Scientist: The target is a stress-response A/B barrel domain-containing protein from Bacillales.

Target sequence: MVTHIVLIKFSREVTDTQVDKLIEKTLKLKDEIPGIIDIQQGRNFSNRNQGYDVGMTVKFENKQALENFGPHPKHLEVVEYLKNEIGLADLIVVDF

Starting minibinder sequence: SNNVKSFFKRLGSLKYIKMFASIMVDLIEEFGKFEDEERKELAIEFFRRLKNAKSEKEAERIQEEMEEAGFDEDEMNEFSRLAQ

Computed backbone of the complex, before any changes:
């Protein structure tokens, strides 16, 4: 089992609707991409968030499932939305 | 197989190869941390060419050139982590 954690920093102010849509698209990936055990994404309400306003955790069956996830067409569509429709400033990624 | 063509075959179509390449150009330029700046610039050049490919045959030739330059599937997976 591999745990994949992502913290997202946006490049501009984002609306609640934009964030809700990102989360909706991301959560759907569990049904669209093989090898995902669980996926959670939500708003980072910590007072120590350092500007990373959304957090995600994904549990994959194995390392191969993580490697397949990155370039998967359905995941790329979510990245395109994040990049073009919202605005991405930074990602912090933890895998273990 | 562990080569660039095997990686891009998983994307299935020219549309997704170009989408991946477009994302990689932007993310490598903005966030890519490479010890070798020449290899970083070479990767960006290949992804820019893939982004602009007009046919699957052209995209395959570019992938072959990437393999000749020493890129492999592990490096493609490493690049894709920038978007995860």
């Amino acid at each position: 089992m591999v745990t994949h954690i992502v913290l997202i920093k946006f490049s501009r102010e984002v609306t609640d609707t934009q964030v809700d849509k990102l989360i909706e698209k991301t959560l759907k990936l569990k049904d669209e991409i093989p090898g995902i055990i669980d996926i959670q994404q939500g708003r980072n309400f910590s007072n120590r968030n350092q500007g990373y306003d959304v957090g995600m955790t994904v549990k994959f069956e194995n390392k191969q499932a993580l490697e397949n996830f990155g370039p998967h067409p359905k995941h790329l569509e979510v990245v395109e939305y994040l990049k073009n429709e919202i605005g991405l400033a930074d990602l912090i990624v933890v895998d273990f | 197989s562990n080569n660039v063509k095997s990686f891009f075959k998983r994307l299935g179509s020219l549309k997704y190869i170009k989408m991946f390449a477009s994302i990689m150009v932007d993310l490598i330029e903005e966030f890519g941390k490479f010890e070798d700046e020449e290899r970083k610039e070479l990767a960006i050049e290949f992804f820019r060419r893939l982004k602009n490919a007009k046919s699957e045959k052209e995209a395959e030739r570019i992938q072959e050139e990437m393999e000749e330059a020493g890129f492999d599937e592990d490096e493609m997976n490493e690049f894709s982590r920038l978007a995860q």

Colleague: The structures are all computed, so every effect on binding is a prediction rather than a measurement.

Scientist: What happens with V4→L, R10→M and M19→L in the binder?

Colleague: The variant scores level with the start, which remains the current lead. Position 4 stays off the target, and M10 gives up arginine's hydrogen bond to target N68. L19 keeps target L76 and E80 but no longer reaches E77.

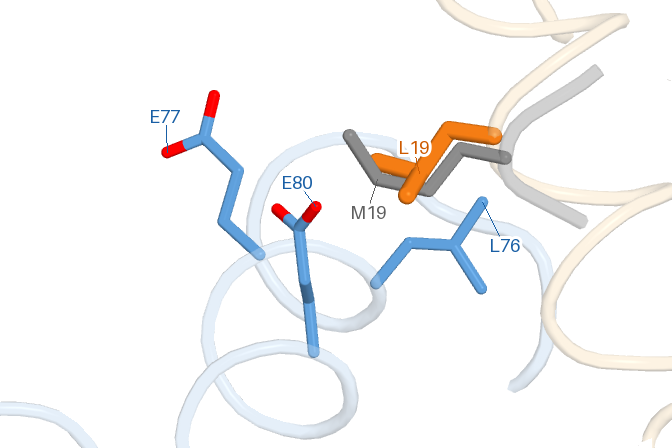
M19→L beside target L76, E77 and E80, with the old side chain gray, the new one orange and target residues blue. Only one of the repeated predictions is pictured each time, with dashes for its possible hydrogen bonds; the description keeps to bonds found in a majority of the models.

Scientist: And L11→N, in the binder's first helix?

Colleague: Predicted binding is essentially unchanged, so it isn't kept. Leucine only grazes target P71, P73 and L76, and asparagine just P73. Binder Y16 trades its hydrogen bond to target E77 for one to the P71 backbone.

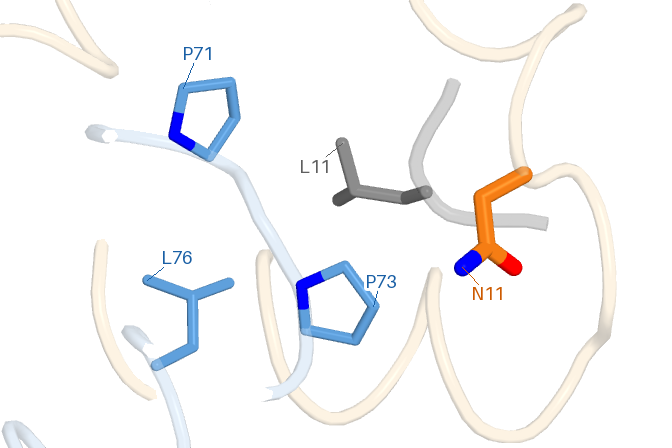
L11→N with target P71, P73 and L76.

Scientist: What about F7→E, in the same helix?

Colleague: That is predicted to weaken binding, and it is dropped. Phenylalanine rests against target P71, while glutamate finds no lasting partner. A charged group is probably a poor match for proline's nonpolar ring.

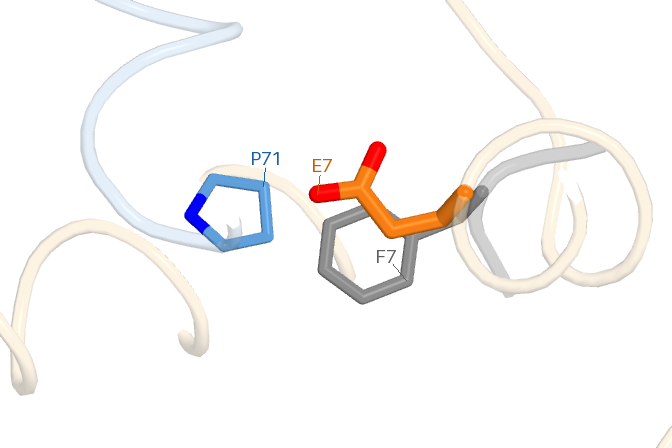
F7→E with target P71.

Scientist: How do L11→T and Y16→R fare together?

Colleague: They score far below the current lead. T11 still only brushes the target. R16 stays against target P73 but lacks tyrosine's hydrogen bond to E77, and binder Q84 loses its bond to the target L66 backbone. This pair can't separate the mutations' effects.

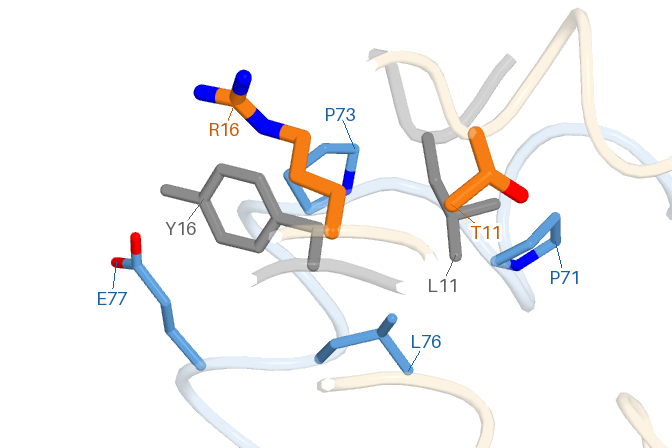
Y16→R and L11→T with target P71, P73, L76 and E77.

Scientist: What does E30→M do, in the second helix?

Colleague: It is predicted to strengthen binding and becomes the current lead. Glutamate has no stable contact, whereas methionine lies against target L88 and A89, and binder F31 now reaches target L91. Covering that hydrophobic patch apparently outweighs losing binder R10's hydrogen bond to target N68.

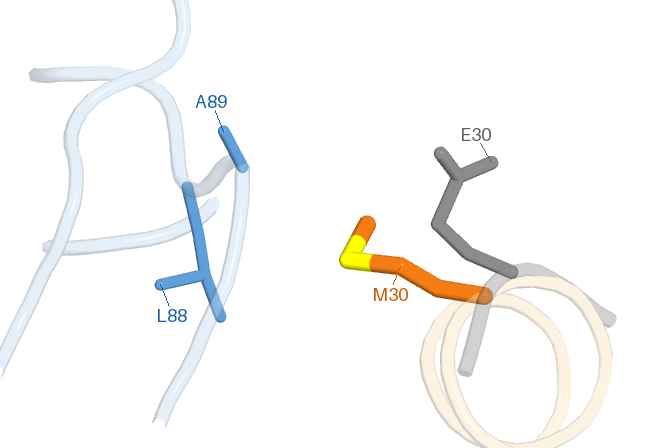
E30→M with target L88 and A89.

Scientist: Suppose we add M19→Q and F31→W?

Colleague: That variant is expected to be a much weaker binder, so neither stays. Q19 loses target E77, as does binder Y16, and W31 keeps target L88, D90 and L91 but loses A89. Either added polarity beside target L76 or the larger ring could be responsible.

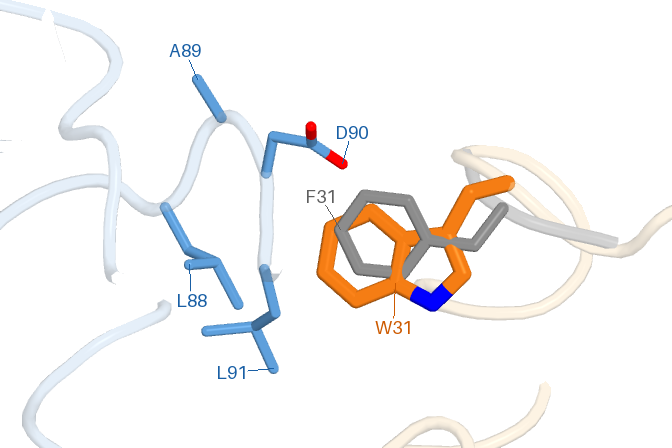
F31→W with target L88, A89, D90 and L91.

Scientist: What about M19→L, F20→T and Q84→R?

Colleague: By the score, they are far inferior. The variant has no reliable modeled placement, so its contacts can't explain why. In the current lead, binder M19 and F20 both cover target L76, while terminal Q84 touches target G70 and hydrogen-bonds with H4 and L66.

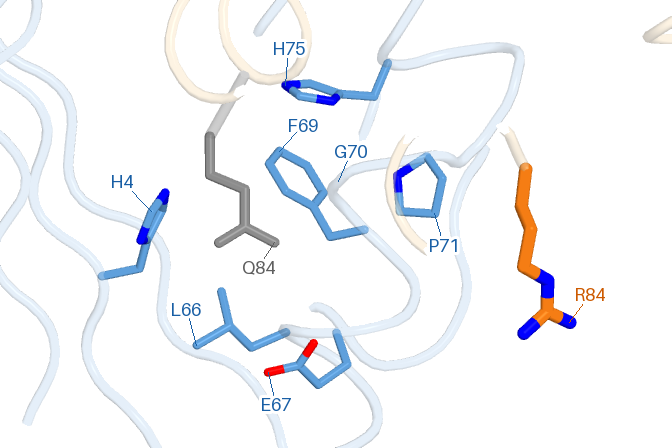
Q84→R, with the variant superimposed on the earlier design's pose, near target H4, L66, E67, F69, G70, P71 and H75.

Scientist: And reversing a charge in the fifth helix, with R81→E?

Colleague: It scores about the same, leaving the current lead in place. Arginine's salt bridge to target E67 disappears and glutamate makes no replacement, which suggests that this charge pair contributes little.

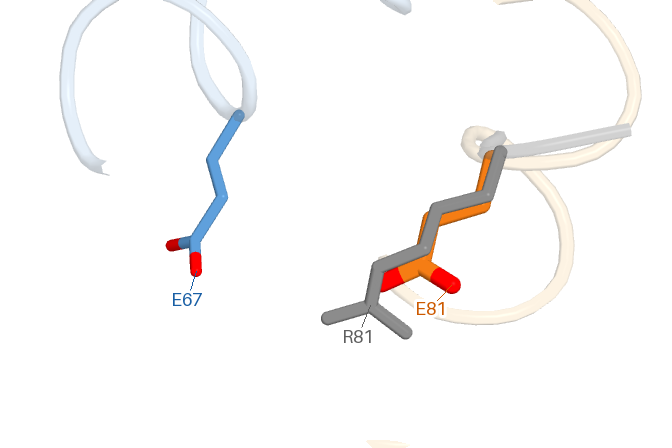
R81→E with target E67.

Scientist: How about A83→I and Q84→I, at the binder's tail?

Colleague: The pair scores above the current lead and replaces it. Hydrogen bonds to target H75, H4 and L66 give way to nonpolar contact: I83 meets target G70, H75 and V79, and I84 meets H4, L66 and G70. Binder F20 also gains target P71. Extra hydrophobic burial is a plausible reason, though neither mutation can be credited alone.

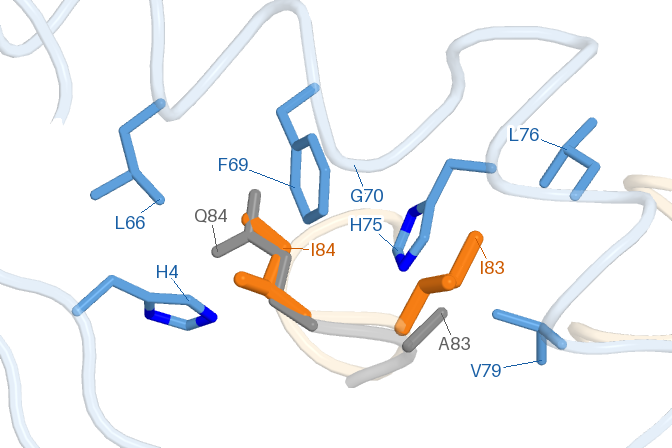
Q84→I and A83→I with target H4, L66, F69, G70, H75, L76 and V79.

Scientist: What does I23→Y do, in the second helix?

Colleague: It is predicted to weaken binding sharply and is discarded. Tyrosine keeps isoleucine's contacts with target L76 and V79, adds K83 and hydrogen-bonds to E80. However, binder Y16, D26 and M30 lose close contact with target E77, K83 and L88, respectively. The ring may be too bulky for the helix to sit properly.

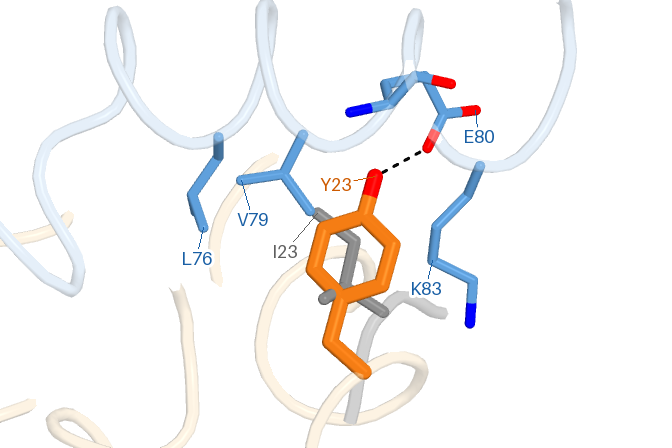
I23→Y with target L76, V79, E80 and K83.

Scientist: And F20→I, D26→E and L82→E?

Colleague: Together they score below the current lead, which stands. I20 still touches target P71 and L76, and binder position 82 remains off the interface. E26 stays beside target K83 but loses aspartate's salt bridge. That loss or the smaller side chain at 20 could matter.

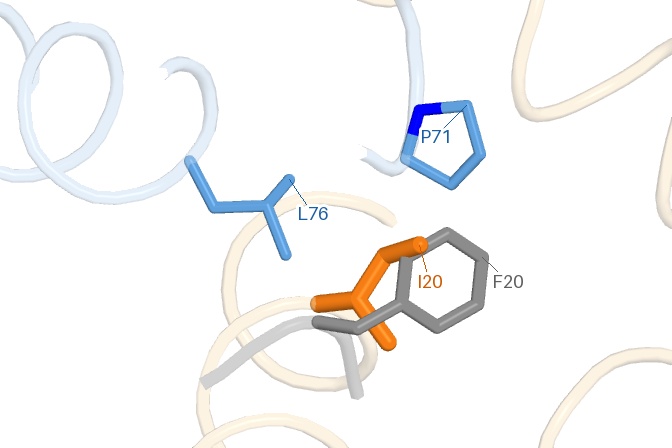
F20→I with target P71 and L76.

Scientist: What comes of L11→Y, Y16→R and M30→T?

Colleague: A weaker binder is expected, so they aren't kept. Y11 gains a hydrogen bond to the target P71 backbone and contact with P73 and L76. But R16 loses target E77 and brings positive charge near target K74, while T30 loses methionine's hold on target L88 and A89.

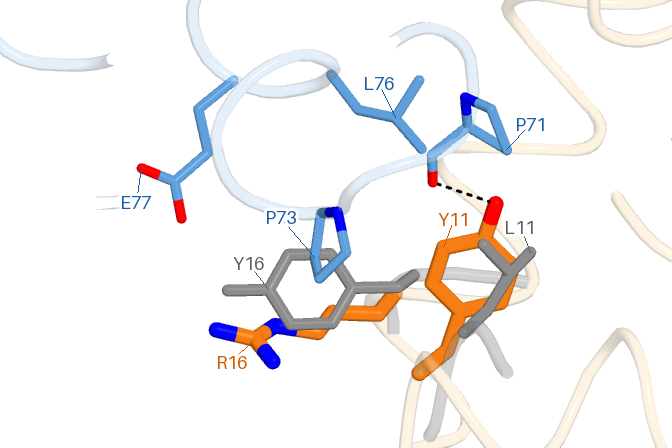
Y16→R and L11→Y with target P71, P73, L76 and E77.

Scientist: How do M30→F and R81→Y compare?

Colleague: They are inferior by the score and are set aside. F30 retains target L88 and A89, and Y81 swaps the salt bridge with target E67 for a hydrogen bond while adding L66. Binder F31 loses target D90, and binder I84 loses target H4. Rigid rings may disturb the fit, but the cause is unclear.

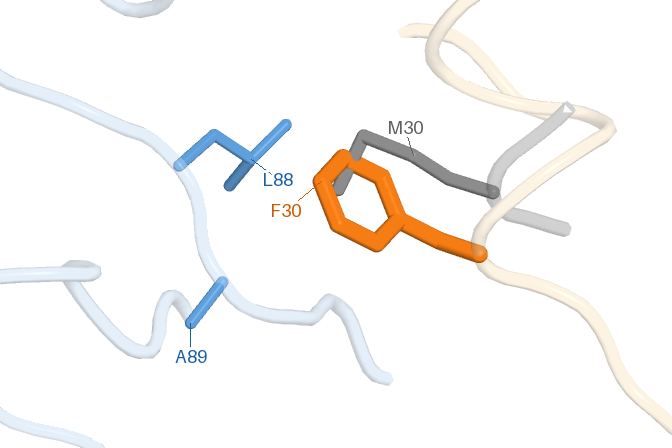
M30→F with target L88 and A89.

Scientist: What about S22→D, E64→D and I84→F?

Colleague: This variant is superior by the score and becomes the current lead. F84 leaves isoleucine's site for a hydrophobic pocket lined by target V6, V79, L82, L88 and L91, and its backbone hydrogen-bonds to H75. Where serine only grazes target K83, D22 forms a salt bridge, albeit near the like-charged E80. Position 64 stays off the target. Both the pocket and the salt bridge may contribute.

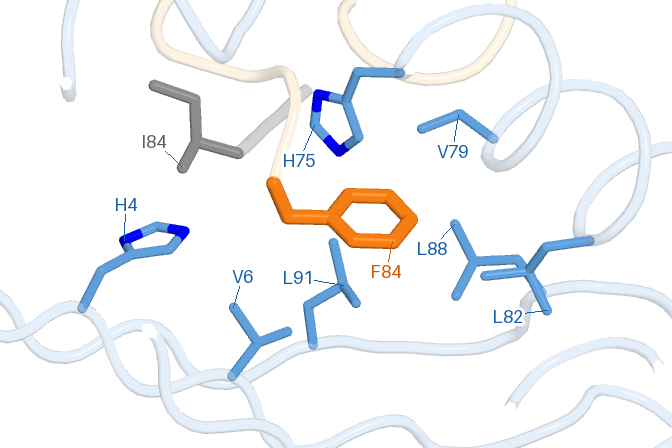
I84→F with target H4, V6, H75, V79, L82, L88 and L91.

Scientist: And Y16→R by itself?

Colleague: It scores far below the current lead, so tyrosine stays. Arginine keeps target P73 but loses both contact and hydrogen bonding with E77, despite their opposite charges. That bond is lost harmlessly with L11→N, so the ring's fit probably matters more than the bond alone.

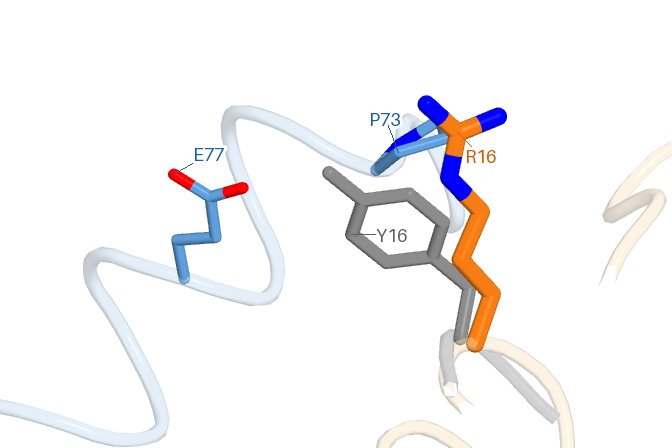
Y16→R with target P73 and E77.

Scientist: What happens with L27→E and F84→V?

Colleague: They are predicted to weaken binding greatly, and both are dropped. V84 touches target V6 and L91 but loses V79, L82 and L88, and its backbone bond moves from H75 to H4. E27, like leucine, only skims the target, but puts charge near target L88 and L91. An underfilled pocket or that charge could explain it.

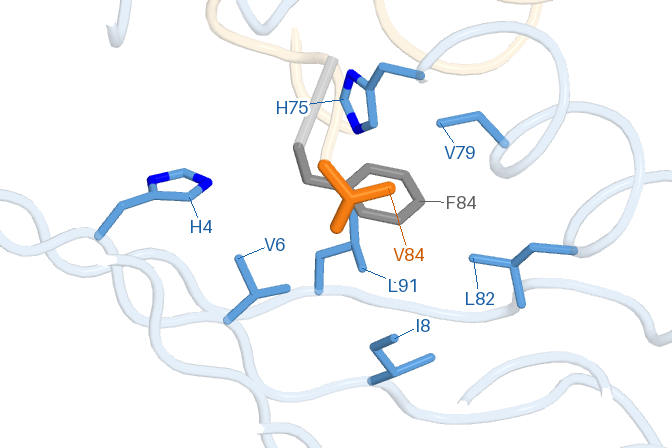
F84→V with target H4, V6, I8, H75, V79, L82 and L91.

Scientist: How about K15→M and I83→F?

Colleague: The variant is expected to be a weaker binder and isn't adopted. M15 loses lysine's faint contact with target E77. F83 extends from target G70 to P71 and L76, while binder R81 loses close contact with target E67. These changes don't clearly explain the result.

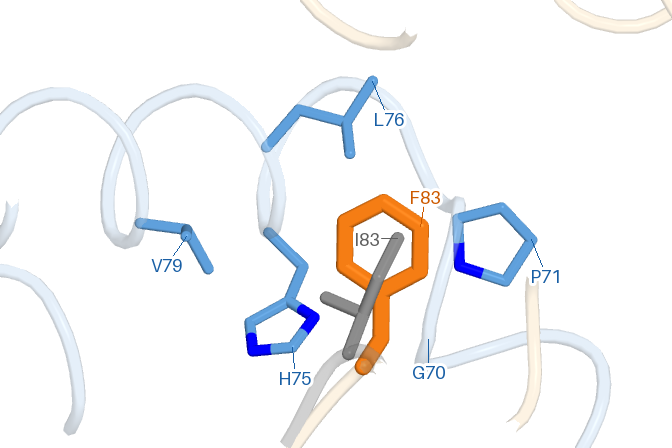
I83→F with target G70, P71, H75, L76 and V79.

Scientist: And Y16→L, D22→Q and D26→Y?

Colleague: That combination scores below the current lead, which holds. L16 keeps target P73 but loses E77. Neutral Q22 and Y26 give up the salt bridges to target K83, although Y26 gains a hydrogen bond to the target L88 backbone. The losses probably outweigh that gain.

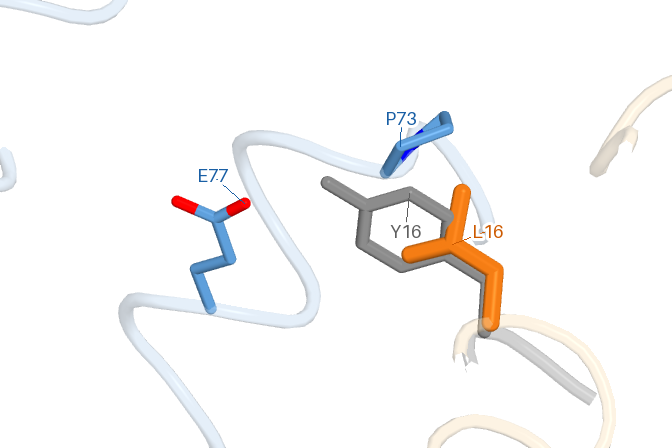
Y16→L with target P73 and E77.

Scientist: What does K15→E do, at the second helix's near end?

Colleague: Predicted binding hardly moves, and the current lead is retained. Lysine only brushes target E77 and glutamate makes no lasting contact, so charge here seems unimportant.

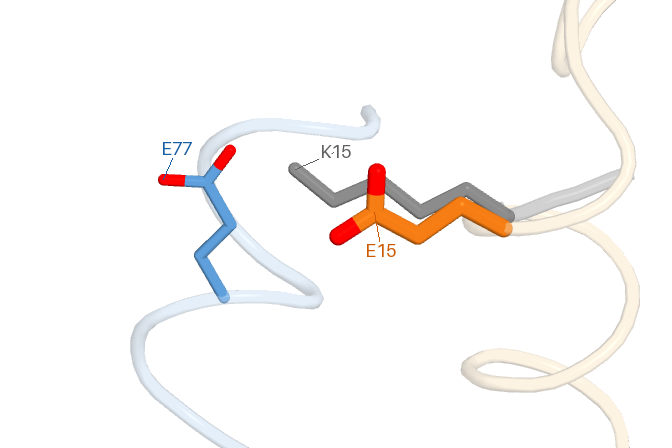
K15→E with target E77.

Scientist: Which design is best overall?

Colleague: The one carrying S22→D, E30→M, E64→D, A83→I and Q84→F. It scores far above the start, with a confidently modeled interface.

Final sequence: SNNVKSFFKRLGSLKYIKMFADIMVDLIEMFGKFEDEERKELAIEFFRRLKNAKSEKEAERIQDEMEEAGFDEDEMNEFSRLIF

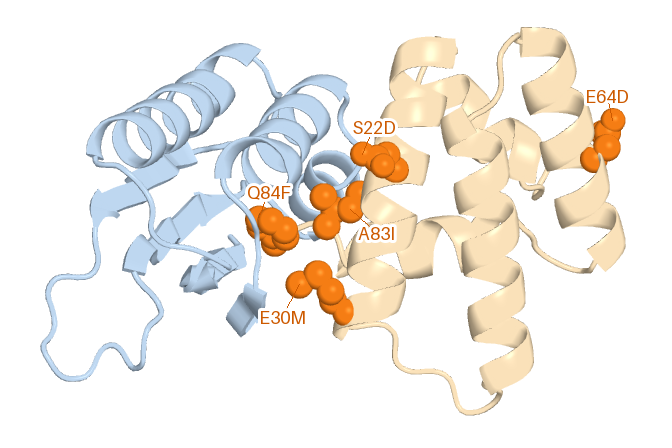
The final complex, with the target pale blue, the binder pale orange and side chains that differ from the start as orange spheres.

Scientist: So what does this target want from a binder?

Colleague: The predictions favor hydrophobic coverage with a close fit. Along the binder's second helix, that means tyrosine at 16 against target P73 and E77, nonpolar M19, F20 and compact I23 over target L76, and flexible M30 with F31 along target L88 to L91. At the tail, they favor isoleucine at 83 and phenylalanine at 84, the latter in the pocket around target V6, V79 and L91. Aspartates at binder 22 and 26 suit target K83. Support for 19, 20, 22, 26, 31, 83 and 84 comes only from combined mutations.

Binder positions 11, 15 and 81 tolerate the single changes tried. The predictions argue against glutamate at 7, arginine at 16 and tyrosine at 23, and, less directly, against shrinking 30 or 84. Extra hydrogen bonds or larger rings are not favored when they come at the cost of neighboring contacts.